# Side-chain replacements in a minibinder against an enoyl-CoA hydratase/carnithine racemase

A phenylalanine on a strand of the target lay at the heart of this binding site, flanked by residues whose backbones could pair with a strand of the binder. The target was an enoyl-CoA hydratase/carnithine racemase from Eubacteriales, possibly a single domain of it, and the binder had 93 residues. Every structure and outcome described here was computed, with no binding experiment behind it.

Target sequence: MLTTFDSAVVTVEDKTIAVVSVKPGVFQNSFNASMVIKGLLPAFPGMPVMLMTIDPKGNPAFFGRSDLILLLESIDIKQASWKEVKADIDLTNSCPMKEDEQ

Starting binder: SKYKKIKKLVEDYQAGTKDLIIEIELGIGVIEIELVRVDGKAFTEKDLKYILKMEKDLDSFLKKLGINHSMSALYDLGKKKITILILLYNFND

At the start, binder strand 3 made backbone hydrogen bonds to target F62 and G64, on either side of that phenylalanine, F63. Binder helix 2 rested against target S66, D67 and L70, while binder strand 4 reached target S30, F31 and F63.

## Step 1: S72->Y

Compared with the starting binder, S72->Y produced tighter predicted binding. The serine, on strand 3, had touched target F63 and G64. Tyrosine kept both contacts and extended to S34 and I37 on a target helix, so its ring probably filled space that serine had left empty. The replacement was carried forward.

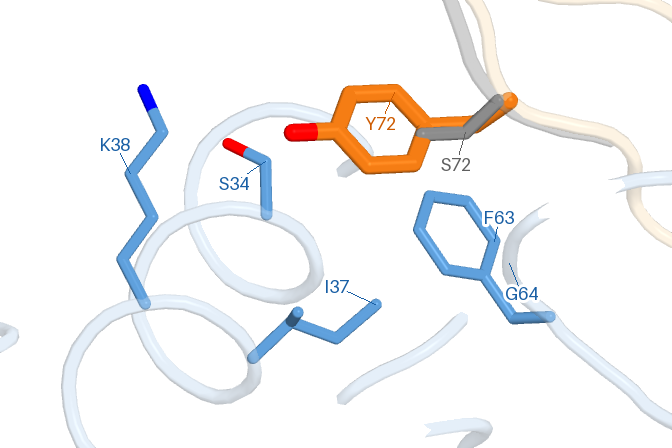
Binder S72->Y, with the old side chain in gray, the new one in orange, and target S34, I37, K38, F63 and G64 in blue. Here and below, any dashes link polar atoms that lie close in one sampled model; the discussion ignores those that don't recur across predictions.

## Step 2: Y72->I

With the best design so far as the baseline, Y72->I sharply lowered predicted affinity. Tyrosine had spanned target S34, I37, F63 and G64, whereas the isoleucine variant could not be placed reliably on the target. A shorter, branched side chain may have been unable to cover that surface. Y72 stayed.

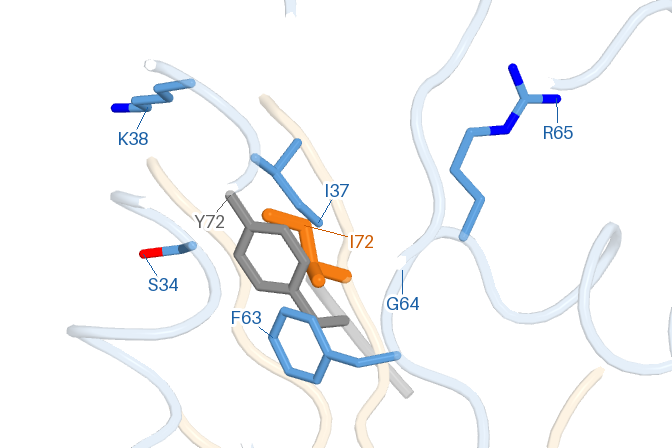
Binder Y72->I beside target S34, I37, K38, F63, G64 and R65.

## Step 3: Y72->L

When Y72->L was introduced, the modelled complex was much weaker, and no dependable binding arrangement emerged. Leucine, like isoleucine, is hydrophobic but lacks a flat ring. Together the two results suggested that the space between target I37 and F63 selected for shape as well as hydrophobicity. Tyrosine was again retained.

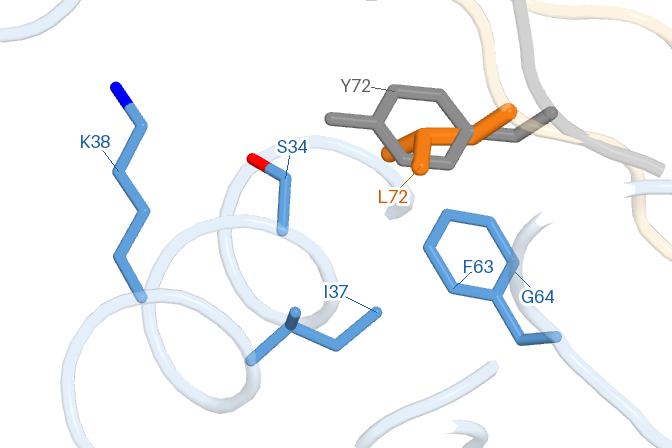
Binder Y72->L beside target S34, I37, K38, F63 and G64.

## Step 4: L87->T

Under L87->T, predicted binding held about level. The leucine, on strand 4, had only grazed target S30 and S34, and threonine made no lasting contact. Binder L52 also lost its contact with target S66, and binder Y75 its hydrogen bond to target E73. These losses apparently cost little, but nothing was gained, so L87 remained.

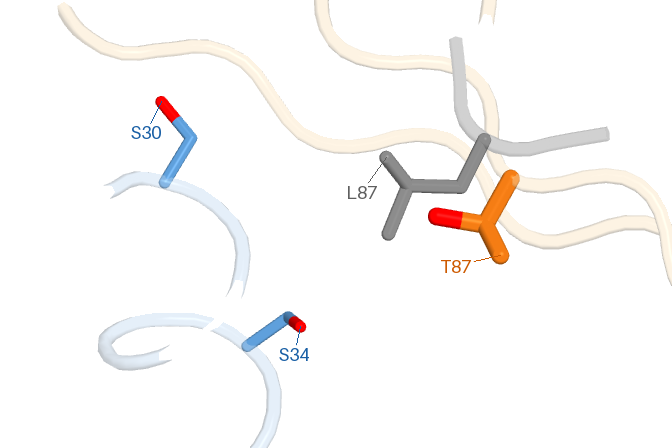
Binder L87->T near target S30 and S34.

## Step 5: D76->Y

With D76->Y in place, the binder was predicted to fall far short of the best design so far. The aspartate, on strand 3, had rested against target A61; with tyrosine, the binder's position became uncertain. The ring may have been too bulky for a spot so close to the paired strands. The replacement was dropped.

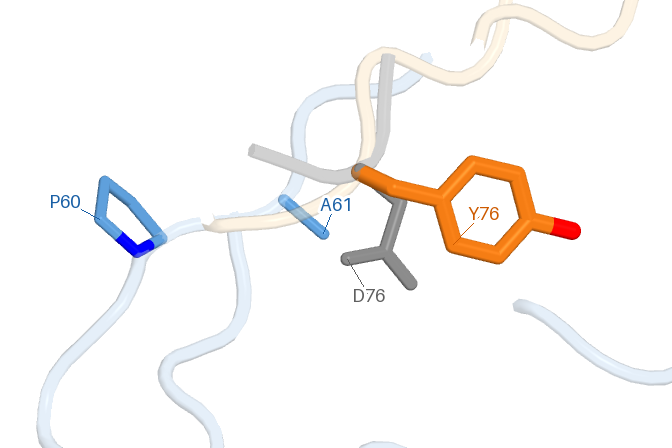
Binder D76->Y, overlaid on the earlier design's pose, with target P60 and A61.

## Step 6: L74->E

The computed interface for L74->E was much poorer than that of the best design so far. From strand 3, leucine had nestled against target F27 and F63, and the glutamate variant had no reliable placement. Burying a carboxylate against two phenyl rings would probably strip it of water without supplying a partner. L74 was kept.

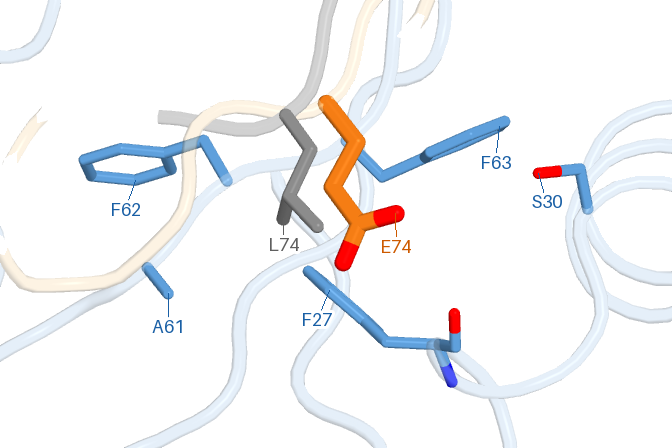
Binder L74->E with target F27, S30, A61, F62 and F63.

## Step 7: L48->K

Set against the best design so far, L48->K produced much tighter predicted binding. Leucine, on helix 2, had leaned on target L70. Lysine preserved that contact and added a salt bridge to target E73, probably the source of the gain: its hydrocarbon stem can pack while its charged tip reaches an acid.

Elsewhere, binder M71 gained a backbone hydrogen bond to target S66, and binder A73 met target I69. Binder E55 traded its hydrogen bond to target S66 for packing, while binder L52 lost touch with that serine. K48 was carried forward alongside Y72.

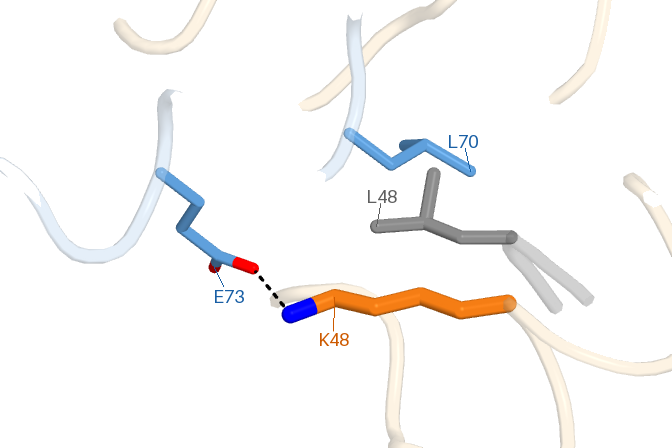
Binder L48->K beside target L70 and E73.

## Step 8: L62->T

Relative to the best design so far, L62->T greatly lowered expected affinity and left the complex poorly defined. This helix 2 leucine had made no consistent contact with the target, so contacts did not explain the result. A smaller residue less suited to helices may have unsettled the binder's own fold. L62 stayed.

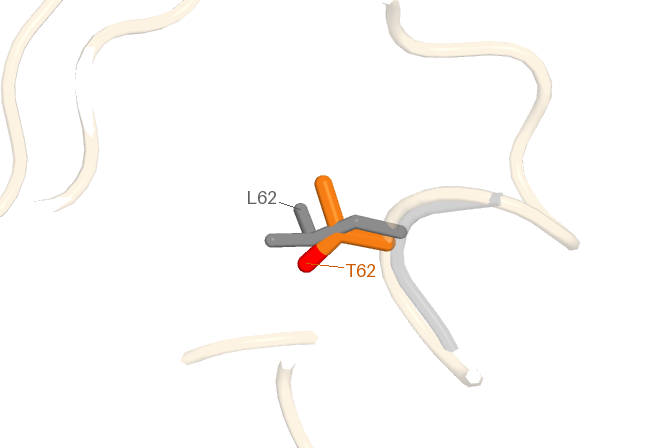
Binder L62->T, overlaid on the earlier design's pose, with no target residue near enough to draw.

## Step 9: M71->L

Once M71->L was introduced on strand 3, the predicted complex was weaker. Methionine's backbone had hydrogen-bonded to target S66, while leucine had no persistent contact. Binder L52 shifted from target D67 to L70, binder A73 left target I69, and binder E55 went from packing against target S66 to hydrogen bonding with it. The branched side chain may have altered how the binder sat. M71 was retained.

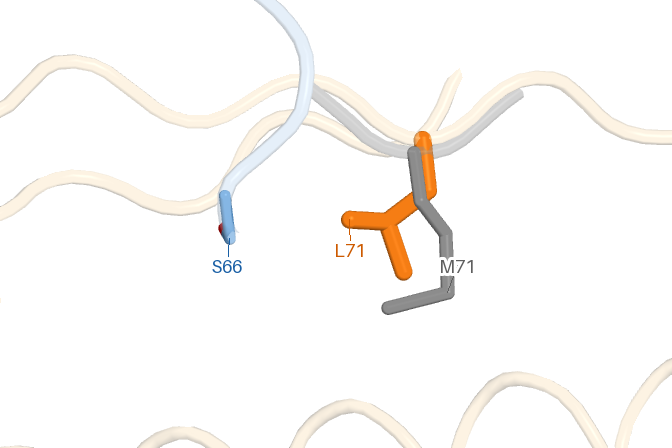
Binder M71->L near target S66.

## Step 10: D76->V

After D76->V, computed binding was essentially unchanged. Aspartate had packed against target A61, and valine lightly brushed target D55, N59, P60 and A61. Binder K48 and L52 gained contacts, while binder E55, M71 and A73 lost some, including the M71 backbone bond.

The charge at position 76 thus seemed dispensable, which pointed to size as the trouble with tyrosine. Loss of the M71 bond alone also looked insufficient to explain step 9. D76 remained.

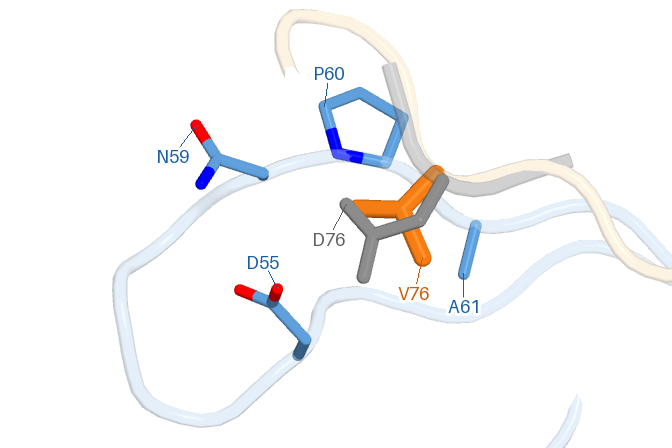
Binder D76->V with target D55, N59, P60 and A61.

## Step 11: L74->D

Carrying L74->D, the binder was predicted to underperform the best design so far by a wide margin. Leucine's packing against target F27 and F63 gave way to a complex with no trustworthy geometry. Both acids had now fared badly here, consistent with an aromatic patch that preferred a nonpolar partner. Leucine was kept.

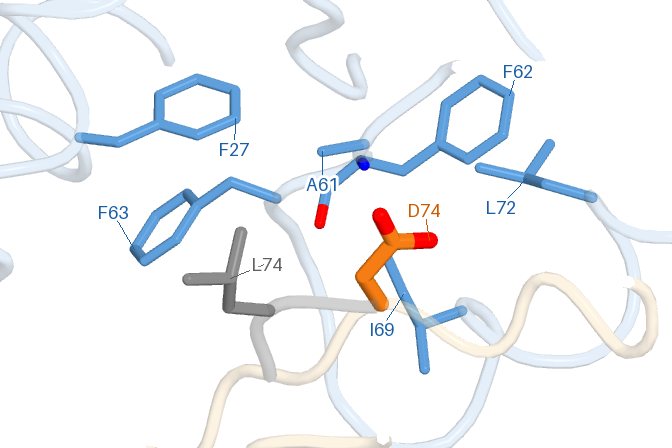
Binder L74->D, overlaid on the earlier design's pose, with target F27, A61, F62, F63, I69 and L72.

## Step 12: L77->E

The modelled interface for L77->E was far worse than that of the best design so far. In the loop after strand 3, leucine had made a backbone hydrogen bond to target P60 and packed against target P60, F62 and E73. The variant found no clear seat, plausibly because glutamate removed nonpolar packing and brought a like charge toward target E73. L77 stayed.

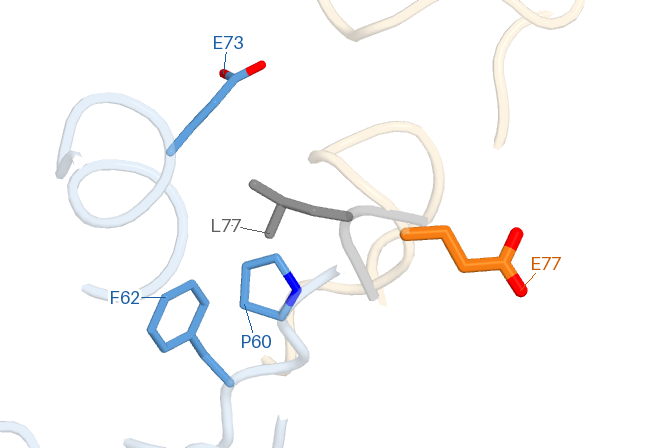
Binder L77->E, overlaid on the earlier design's pose, with target P60, F62 and E73.

## Step 13: L87->G

Compared with the best design so far, L87->G produced much looser predicted binding, with no well-defined complex. Leucine by now lay against target S30 and F31. Because threonine had been tolerated earlier without lasting contacts, lost packing was unlikely to be the whole explanation. Glycine is flexible and may have destabilized strand 4, whereas threonine suits strands well. The replacement was discarded.

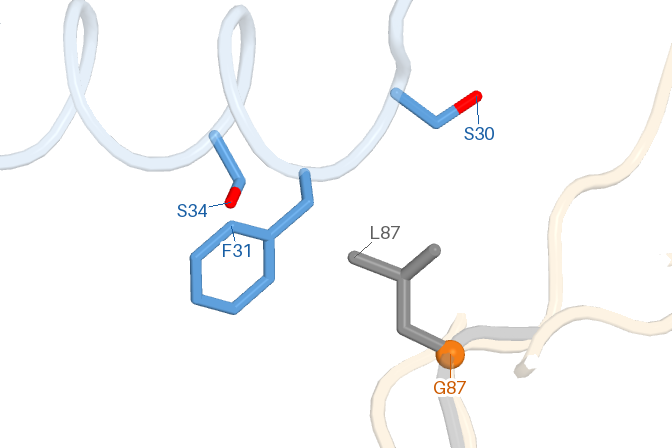
Binder L87->G, overlaid on the earlier design's pose, with target S30, F31 and S34.

## Step 14: Y72->F

Y72->F kept predicted affinity near the baseline of the best design so far. Phenylalanine touched target S34, I37, F63 and G64, just as tyrosine had. Read alongside serine, isoleucine and leucine, this implied that the aromatic ring mattered and its hydroxyl added little. With no advantage to switching, Y72 remained.

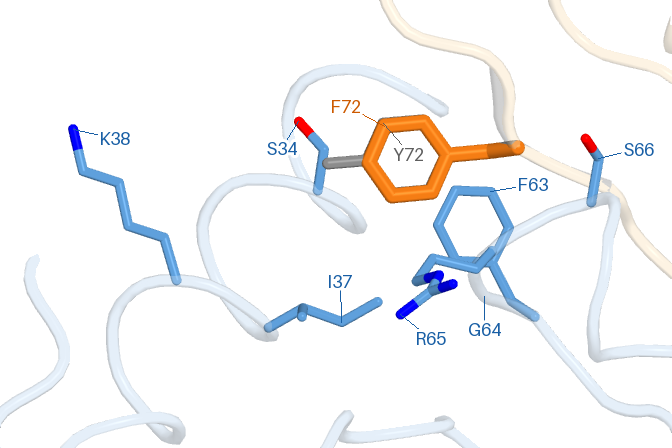
Binder Y72->F among target S34, I37, K38, F63, G64, R65 and S66.

## Step 15: K41->A

When K41->A was introduced, the modelled complex was about as tight as before. Neither residue at this loop position engaged the target consistently, which probably accounted for the tolerance. Binder E55 gained a hydrogen bond to target S66, binder M71 lost its own, and binder L77 lost contact with target E73. K41 was left in place.

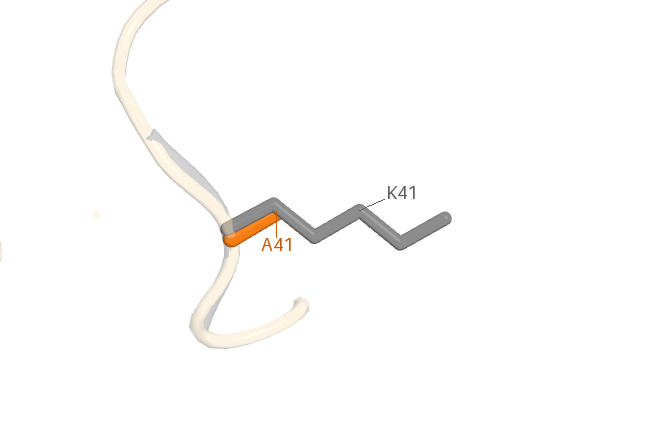
Binder K41->A, with the old binder overlaid on the new pose and no target residue near enough to draw.

## Step 16: I82->D

With I82->D in place, the binder was expected to bind far more weakly than the best design so far. The isoleucine, on strand 4, had packed against target I69 and L70, and the variant could not be positioned with confidence. A short, charged side chain was presumably a poor match for those aliphatic neighbours. I82 stayed.

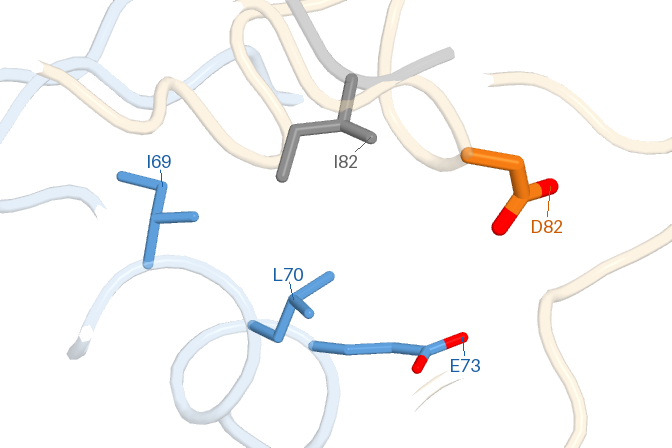
Binder I82->D, overlaid on the earlier design's pose, with target I69, L70 and E73.

## Step 17: Y75->K

The predicted interface for Y75->K was much worse than that of the best design so far, and its geometry was unresolved. On strand 3, tyrosine had paired its backbone with target F62 and laid its side chain against target I69, L70 and E73. Lysine might have been drawn to that glutamate, but apparently could not replace the ring's broad packing. Y75 was retained.

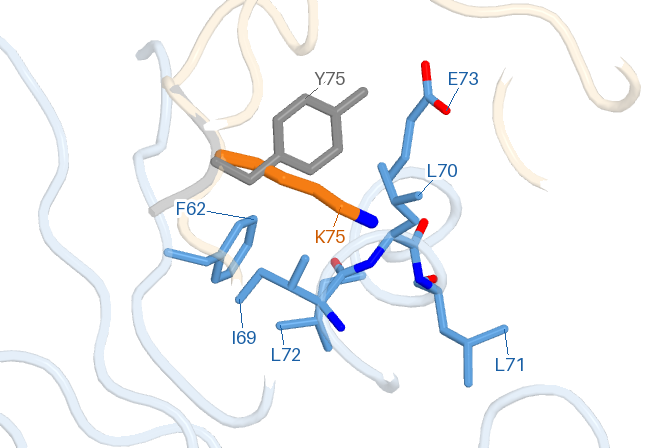
Binder Y75->K, overlaid on the earlier design's pose, with target F62, I69, L70, L71, L72 and E73.

## Step 18: A73->V

Following A73->V, computed binding worsened greatly. The alanine, on strand 3, had made a backbone hydrogen bond to target G64 and tucked against target S66 and I69. Valine yielded no convincing bound arrangement, perhaps because its extra methyl groups crowded the target and held the strands apart. A73 was kept.

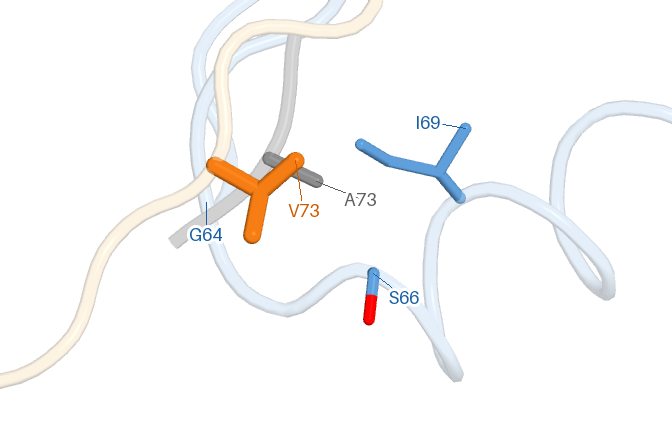
Binder A73->V beside target G64, S66 and I69.

## Step 19: S70->E

Against the best design so far, S70->E produced tighter predicted binding. Serine, on strand 3, had made no regular contact, whereas the longer, charged glutamate formed a salt bridge with target K38, the likely reason for the gain.

Binder L52 also picked up target S66 and L70, and binder E55 exchanged packing for a hydrogen bond to target S66. The backbone bond from binder M71 and the contact between binder A73 and target I69 were lost. E70 was carried forward.

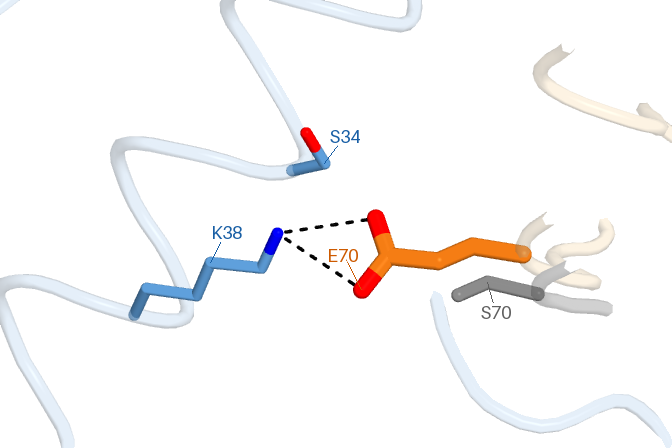
Binder S70->E near target S34 and K38.

## The resulting design: L48->K + S70->E + S72->Y

The best design overall combined L48->K + S70->E + S72->Y. Its predicted binding was far better than that of the starting binder, and its interface was modelled with confidence.

Final binder: SKYKKIKKLVEDYQAGTKDLIIEIELGIGVIEIELVRVDGKAFTEKDKKYILKMEKDLDSFLKKLGINHEMYALYDLGKKKITILILLYNFND

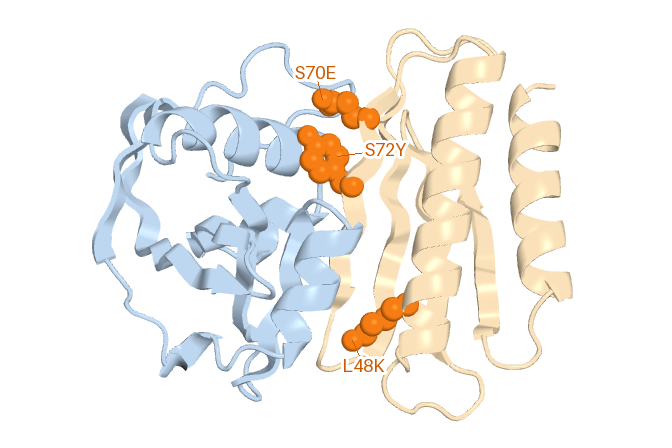
The whole final complex, with the target in pale blue, the binder in pale orange and the side chains that differ from the start as orange spheres.

## What the predictions favored against this target

The predictions favored a binder whose backbone at A73, Y75 and L77 paired with target G64, F62 and P60, with closely fitted side chains on both faces of the strand. On one face, they preferred an aromatic ring at binder position 72, between target I37 and F63, and a nonpolar residue at 74, against target F27 and F63. On the other, they preferred a small residue at binder position 73, tyrosine at 75, and hydrophobic residues at 77 and 82, together covering target F62, I69 and L70.

Around this core, the models rewarded long side chains of complementary charge: lysine at binder position 48 for target E73, and glutamate at binder position 70 for target K38. Binder positions 41, 76 and 87 tolerated alanine, valine and threonine, respectively, without predicted benefit.

The binder changes that the predictions disfavored were acids at 74, 77 or 82, lysine at 75, branched aliphatic residues at 72, and extra bulk in the form of valine at 73 or tyrosine at 76. They also disfavored threonine at 62, leucine at 71 and glycine at 87, which suggested that the residues shaping the binder itself deserved as much care as those facing the target.